# Swaps in a minibinder against a zinc finger CGNR domain-containing protein

The target is a zinc finger CGNR domain-containing protein from Actinomycetota.

Target sequence: MGLPSAPLRSGRLSIDLTWTLRFRNVKPTEMLRTPNDLRAWSTSHGLPTSGRLNDHELEQFREFREVLFGAFTRAADGLALPAAQRRLLNAAAALPPYRPALTRTNTIILEHDGSGVVAALNAIARDALELLALQDGRLRRCEGPKCALIFHDESRPGTRRWCDTARCGNRVNTHTYRQRRTIRTDEA

Starting binder: SEEEQERLADEADRLKEELDRLAAENARLRAGGEEPDEAAVREVQRRRESVFFRLLRAVVEYERAQ

The two are predicted to dock like this:
């Protein structure tokens, strides 16, 4: 199941991490395959890192992603978070954050200790806490066939059904059209 | 199993309590004078991070055991 080369963005940093594992209920496709993939993902989301990341740090990020996905799935189903998930997210939100600083040319950089992984997890956790605290009924599963993504509906009507209408909505319409043509062909 | 889930939940609870204790120690070190011992603060923070990642692993294993 190929997606366009342009990166998918949900509008929420924490959800975007969960979008790095695609098609979870069919054939899970890992987008963060190497430490360099993690560094590229983090950098593109404004989460700078330094030096080479290692496989241990990659595994830690993937594990955190899976906890987030579980929490978002439960929230989308109207279920309370298990105490362990809530405590872990709160602990992550207490990790040392990025520290903004101005350069001599008045640009913003984000300083961090170590590789930056701890600060990146902090930033992601804080977004997750804000998202989970909304309790607005708008954190939802995508209705696209075979899509397992969770999204937050920020549309004015609040009735959005897909993580990306152009991608998953189009797949639903195309799928329905092909089924109708297949049925008519079989009847001939 | 129920036994494995209970063990992992107990481990997560212990790790969370350790994390809280280290956070309180870090707050105490920062409040202990006008110039806190930066080496001590950094060491406590390193231990907090280590305990955090152990907590993360325990939570992941707990969820897998369900």

All structures and binding outcomes here are computed predictions, and none has been measured.

## F52N, F53I and L56D

What happens when the starting binder takes F52N, F53I and L56D in its second helix?

Computed binding goes down sharply, and the starting design stays. Originally, binder F52 rests on target L88, A91, A92 and L95, binder F53 on target Q60, V118 and L121, and binder L56 on target Q60, E63, F64 and L88. The variant cannot be placed reliably. Polar and charged side chains probably suit this largely hydrophobic surface poorly, though no single swap can be blamed.

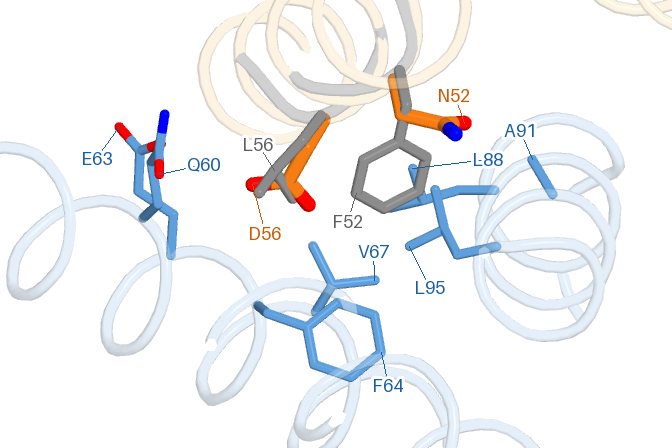
L56D and F52N laid onto the earlier pose, with old side chains gray, new ones orange, and target residues, including F64, L88 and L95, blue. Each close-up shows one of several predicted models, with close polar atoms joined by dashes; the description keeps to bonds found in a majority of the models.

## R48Y

What does R48Y, in the second helix, do?

It sends computed binding up, and this variant becomes the best design so far. The arginine only grazes target A94, whereas the tyrosine lies against target A91 and L95 and hydrogen-bonds to the A91 backbone. A ring with a hydroxyl seems well matched to a nonpolar patch with accessible backbone. Meanwhile, binder L56 loses touch with target Q60.

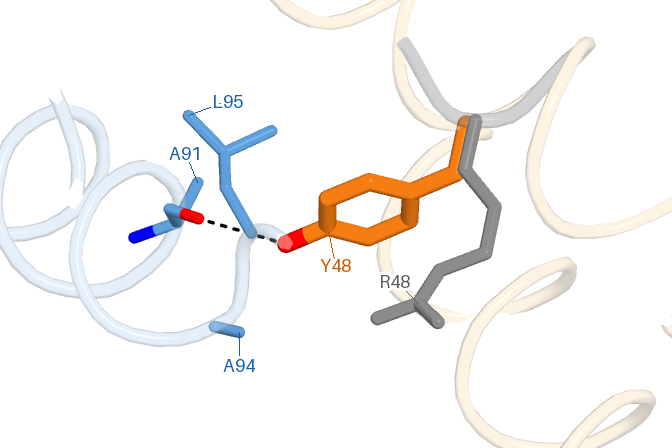
R48Y beside target A91, A94 and L95.

## F52M

How does the binder fare with F52M?

Computed binding goes down, so F52 stays. The binder adopts a different pose, with the methionine meeting target P96 and V118 instead of L88, A91, A92 and L95. Hydrophobicity alone appears insufficient here: a broad, rigid ring may seat the helix in a way that a flexible chain cannot.

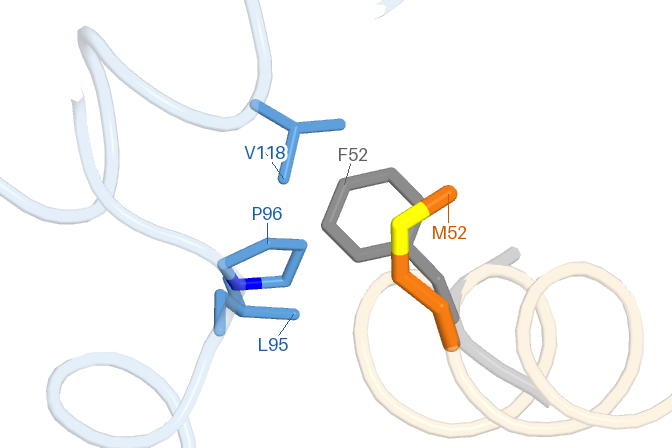
F52M near target L95, P96 and V118, with the old binder laid onto the new pose.

## K16N, L19F and V59K

What comes of K16N and L19F in the first helix, with V59K in the second?

Computed binding goes far down, and none is kept. Binder N16 still meets target R87, and binder F19 makes fuller contact with target A91. However, binder V59 rests on target L88, while its replacement only skims target V67 and Q85. Binder L56 shifts from target L88 to V67, and binder E63 loses its hydrogen bond to target Q85, although binder R64 gains a salt bridge to target E59. A charge at the edge of the hydrophobic patch is a plausible cause, but it is not tested alone.

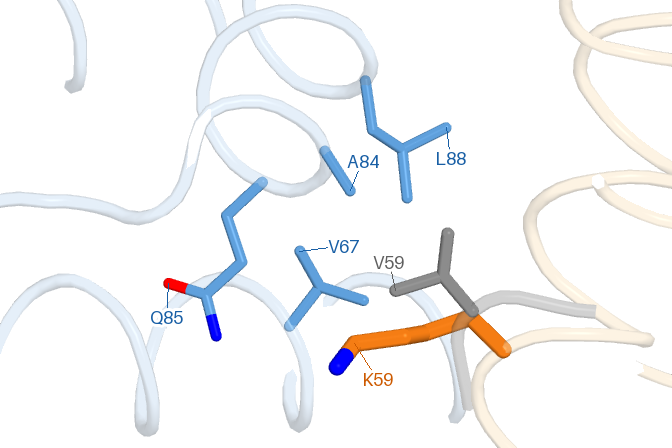
V59K with target V67, A84, Q85 and L88.

## S50A

What is the effect of S50A in the second helix?

Computed binding holds about level, and the serine stays. Neither side chain keeps a lasting contact with the target, which probably explains why removing the hydroxyl matters so little.

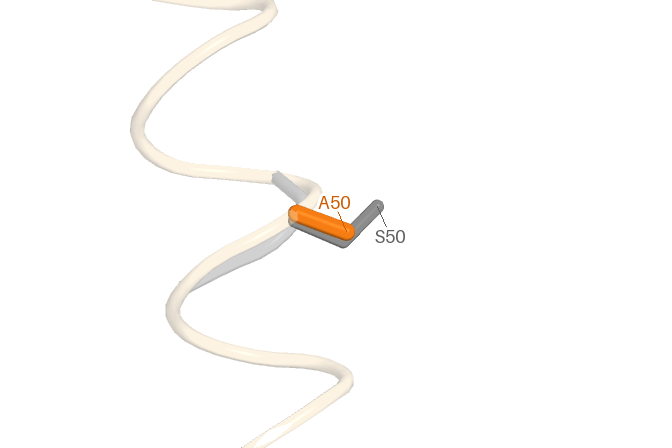
S50A, with no target residue near enough to draw.

## F52P, F53L and R57G

How do F52P, F53L and R57G act together?

They take computed binding steeply down and are discarded. The previous design has both phenylalanines on the target's hydrophobic surface and a salt bridge from binder R57 to target E63, while the variant has no dependable docking position. Besides removing rings and a charge, these swaps may disrupt the second helix, since proline breaks backbone hydrogen bonding and glycine adds flexibility.

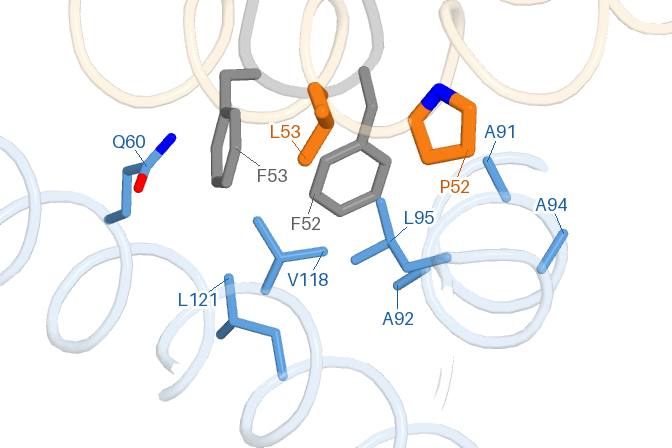
F52P and F53L among target residues including A91, L95, V118 and L121.

## E11A

Where does E11A, in the first helix, leave the design?

Computed binding is essentially unchanged, and the swap is not adopted. Neither glutamate nor alanine steadily engages the target, so this charge appears to contribute little to the interface.

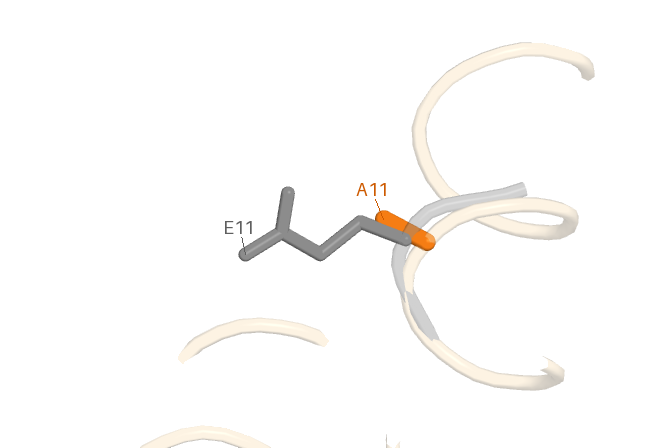
E11A, with no target residue within drawing range.

## Y48W

What follows from enlarging the ring with Y48W?

Computed binding goes down, and tyrosine keeps its place. Tryptophan lies on target L95 and P96, giving up both the packing and the backbone hydrogen bond at target A91. Binder Q45 leaves target P96 to hydrogen-bond with target D113. Binder R30 also pairs with that aspartate, but comes near the like charge of target R99. The larger ring seems to fit less well beside target A91.

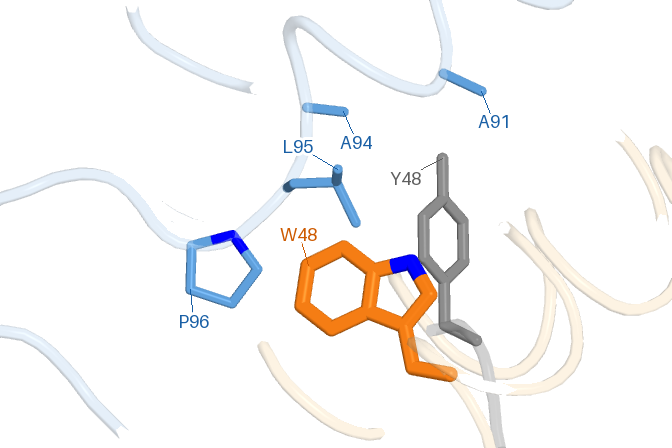
Y48W next to target A91, A94, L95 and P96.

## K16Y, L19F and E49F

What do the aromatic swaps K16Y, L19F and E49F bring?

Computed binding hardly moves, and they are left behind. Binder Y16 keeps target R87 and adds A91, binder F19 covers target A91, A94 and L95, and binder F49 reaches target P96 as well as V118. Against this, binder Y48 loses its backbone hydrogen bond to target A91. Gains and losses may cancel, so extra packing need not make a better design.

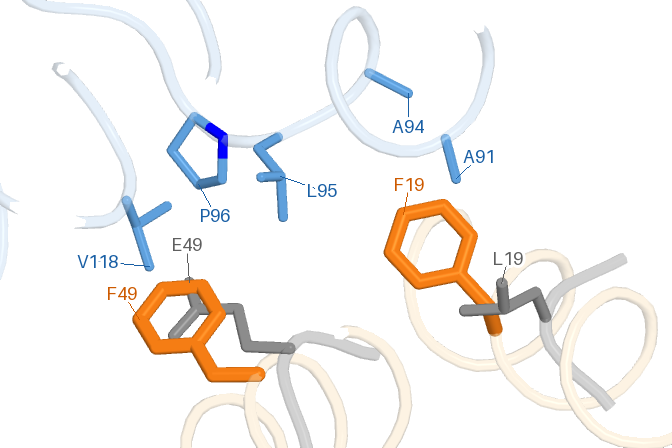
E49F and L19F with target A91, A94, L95, P96 and V118.

## L56W

How does the design respond to L56W in the second helix?

Computed binding goes down a long way, so leucine remains. Binder L56 nestles among target E63, F64 and L88, and with tryptophan no trustworthy pose emerges. The space is probably too tight for a rigid double ring.

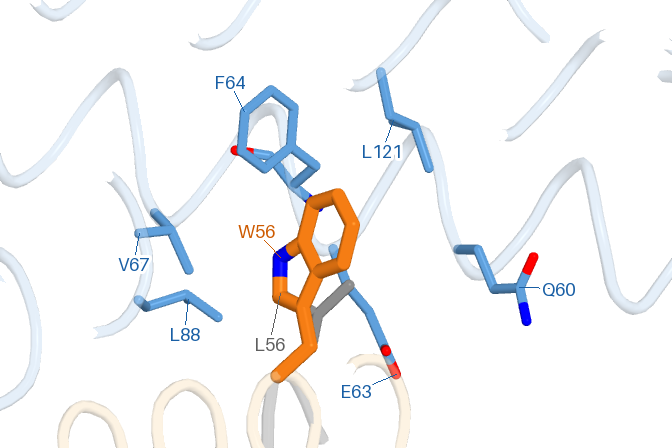
L56W amid target residues including E63, F64, V67 and L88.

## L56Y

And what about L56Y at the same position?

Again computed binding goes sharply down, and leucine is retained. Its contacts with target E63, F64 and L88 give way to an uncertain placement of the whole binder. Together with the tryptophan variant and the earlier one containing aspartate, this suggests a site for a medium-sized, nonpolar side chain.

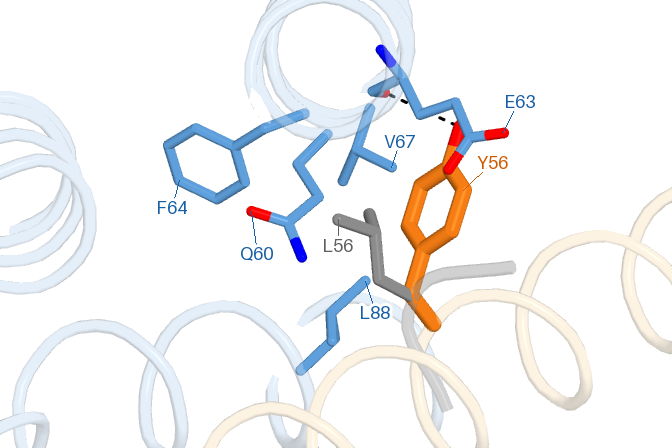
L56Y with target Q60, E63, F64, V67 and L88.

## E25A, E43A and L55F

What results from E25A in the first helix, with E43A and L55F in the second?

Computed binding goes up, and all three enter the best design so far. Binder positions 25 and 43 have no persistent target contact before or after. Binder L55 touches target L88, while F55 spans both R87 and L88, plausibly because a flat ring can lie along an arginine as well as a leucine. That makes L55F the likeliest contributor, although the removal of two negative charges could also matter.

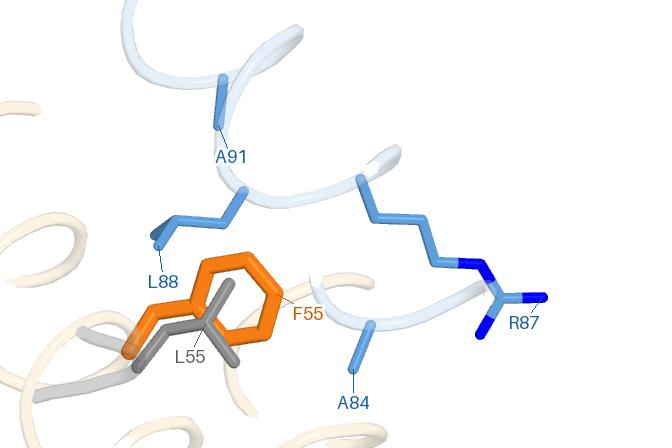
L55F beside target A84, R87, L88 and A91.

## E49G, F52W and R57H

How does a second helix carrying E49G, F52W and R57H perform?

Computed binding stays about where it was, and the swaps are not carried forward. Binder W52 keeps the phenylalanine's partners, adds target F64 and hydrogen-bonds to the backbone of target L88. Binder G49 gives up target P96 and V118, and binder H57 offers target E63 a hydrogen bond in place of a salt bridge. Position 52 appears to tolerate a larger ring, though any benefit may be masked by the accompanying losses.

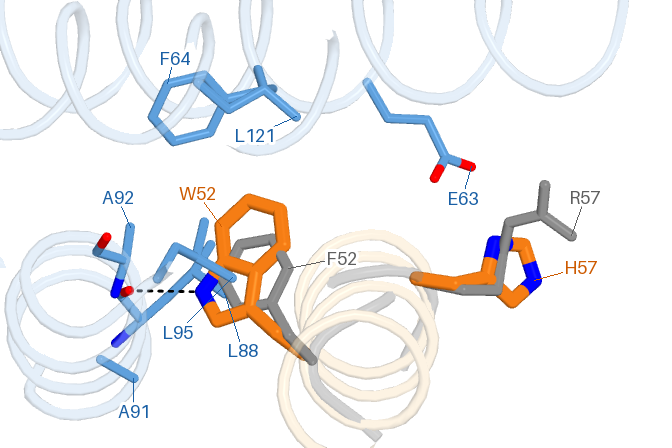
F52W and R57H near target residues including E63, F64, L88 and L95.

## E63D

What does shortening the binder's glutamate with E63D do?

It leaves computed binding much the same, and glutamate stays. The aspartate no longer packs against target Q85 but still hydrogen-bonds to it. The polar interaction may therefore be the more useful part of this contact near the end of the second helix.

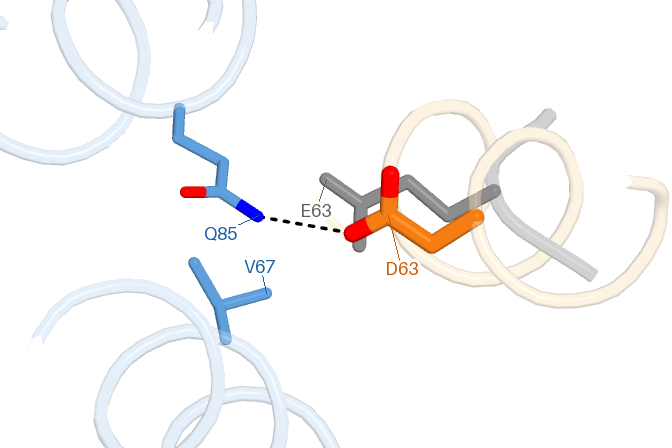
Binder E63D with target V67 and Q85.

## Q45E, Y48R and F55L

What happens with Q45E, Y48R and F55L together?

Computed binding goes down heavily, and the variant is set aside. Binder E45 retains only a glancing contact with target P96. Binder R48 loses the tyrosine's hydrogen bond to target A91 and its packing against target A94 and L95, while binder L55 keeps target L88 but lets go of R87. Two of these swaps restore starting residues, so the result fits a useful role for the rings, though Q45E may share responsibility.

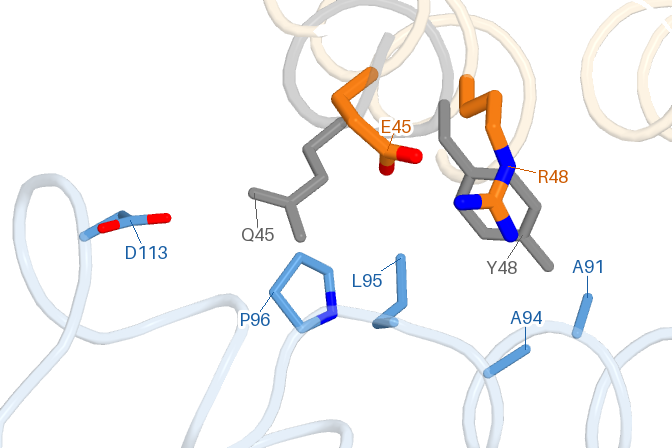
Y48R and Q45E with target A91, A94, L95, P96 and D113.

## E49L, V60R and E63S

Where do the binder swaps E49L, V60R and E63S lead?

Computed binding goes far down, and none is adopted. Binder L49 keeps target V118 but not P96, binder R60 meets target V67 instead of E63, and binder S63 makes no hydrogen bond to target Q85. The central rings are affected too: binder F52 exchanges target L95 for F64, and binder F53 loses target V118. Changes at the rim may thus be disturbing the middle of the interface.

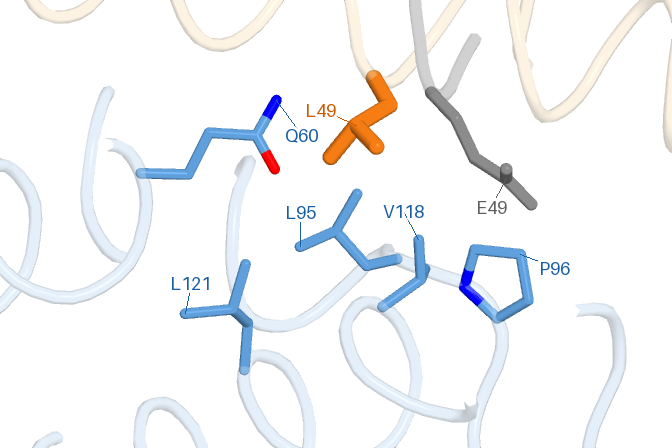
E49L near target Q60, L95, P96, V118 and L121.

## A23K

What is the effect of A23K in the first helix?

Computed binding goes up, making this the best design so far. Neither alanine nor lysine has a steady target partner, but contacts change elsewhere. Binder Q5 now meets target A84, while binder A9 packs against target R87 and binder D10 forms a salt bridge to it. Binder K16, E49 and V59 lose target R87, P96 and A84, respectively. The new contacts of the first helix may account for the gain, but they do not show how the lysine brings it about.

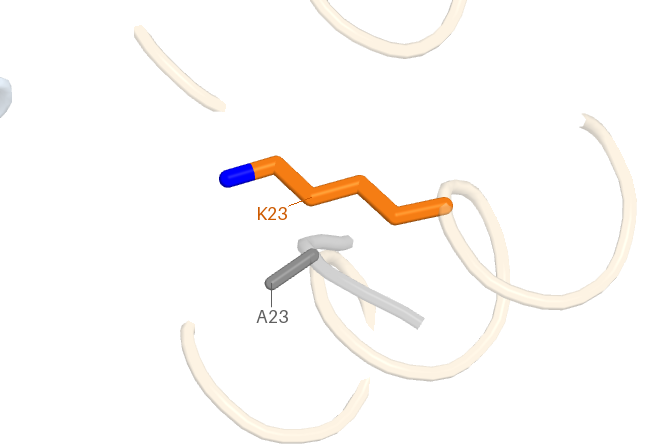
A23K, with the old binder laid onto the new pose and no target residue close enough to draw.

## A9Q, E49F and E63L

How does the binder fare with A9Q, E49F and E63L?

Computed binding goes down by a wide margin, and the swaps are dropped. Binder Q9 still meets target R87, and binder F49 extends from target V118 onto L95 and P96. Binder L63 rests on target V67 and Q85, but its side chain cannot hydrogen-bond. Binder Y48 also loses its packing against target A91 and A94, and binder Q5 leaves target A84. These losses may outweigh the new hydrophobic contacts, though the swaps cannot be judged separately.

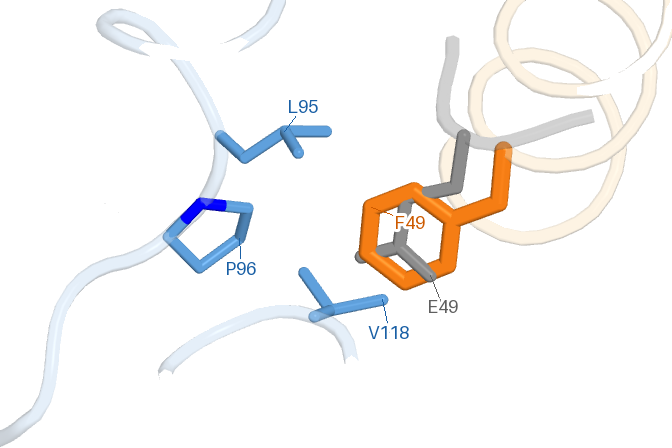
E49F beside target L95, P96 and V118.

## The design with A23K, E25A, E43A, R48Y and L55F

The overall best design carries these five swaps, and its computed binding is far above that of the start.

Final binder: SEEEQERLADEADRLKEELDRLKAANARLRAGGEEPDEAAVRAVQRRYESVFFRFLRAVVEYERAQ

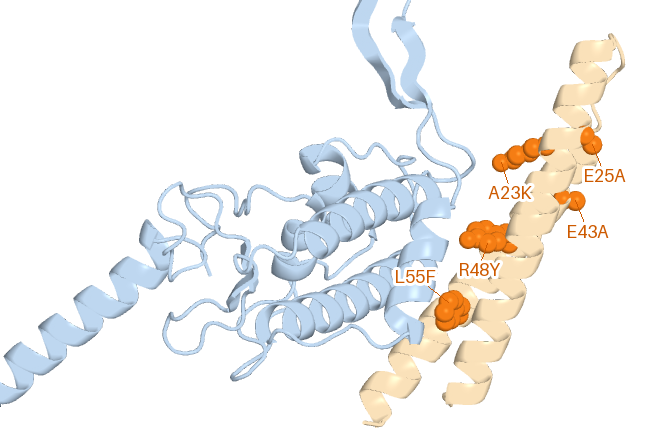
The whole final complex, with the target pale blue, the binder pale orange and side chains that differ from the start as orange spheres.

The predictions favor a binder whose second helix lays a closely fitted hydrophobic face across target F64, L88, A91, A92, L95, V118 and L121. On the binder, that means an aromatic ring at 52, leucine at 56, and tyrosine at 48, where it can both pack and hydrogen-bond to the target backbone. Phenylalanines at 53 and 55 and valines at 59 and 60 complete the face, although they are tested only alongside other swaps.

Around this center, the favored design matches the target's polar groups. Binder D10 and D13 pair with target R87, binder R57 with target E63, and binder R64 with target E59, while either acidic residue at binder position 63 can hydrogen-bond to target Q85. Lysine is favored at binder position 23, apparently through an indirect effect.

The predictions disfavor bulky rings at binder position 56, methionine at 52, and arginine or tryptophan at 48. With less certainty about the individual swaps, they also argue against putting charges into the hydrophobic face, placing proline in the second helix, or giving up the hydrogen bond to target Q85. Extra hydrophobic bulk at binder positions 19 and 49 brings no predicted gain in any combination tried.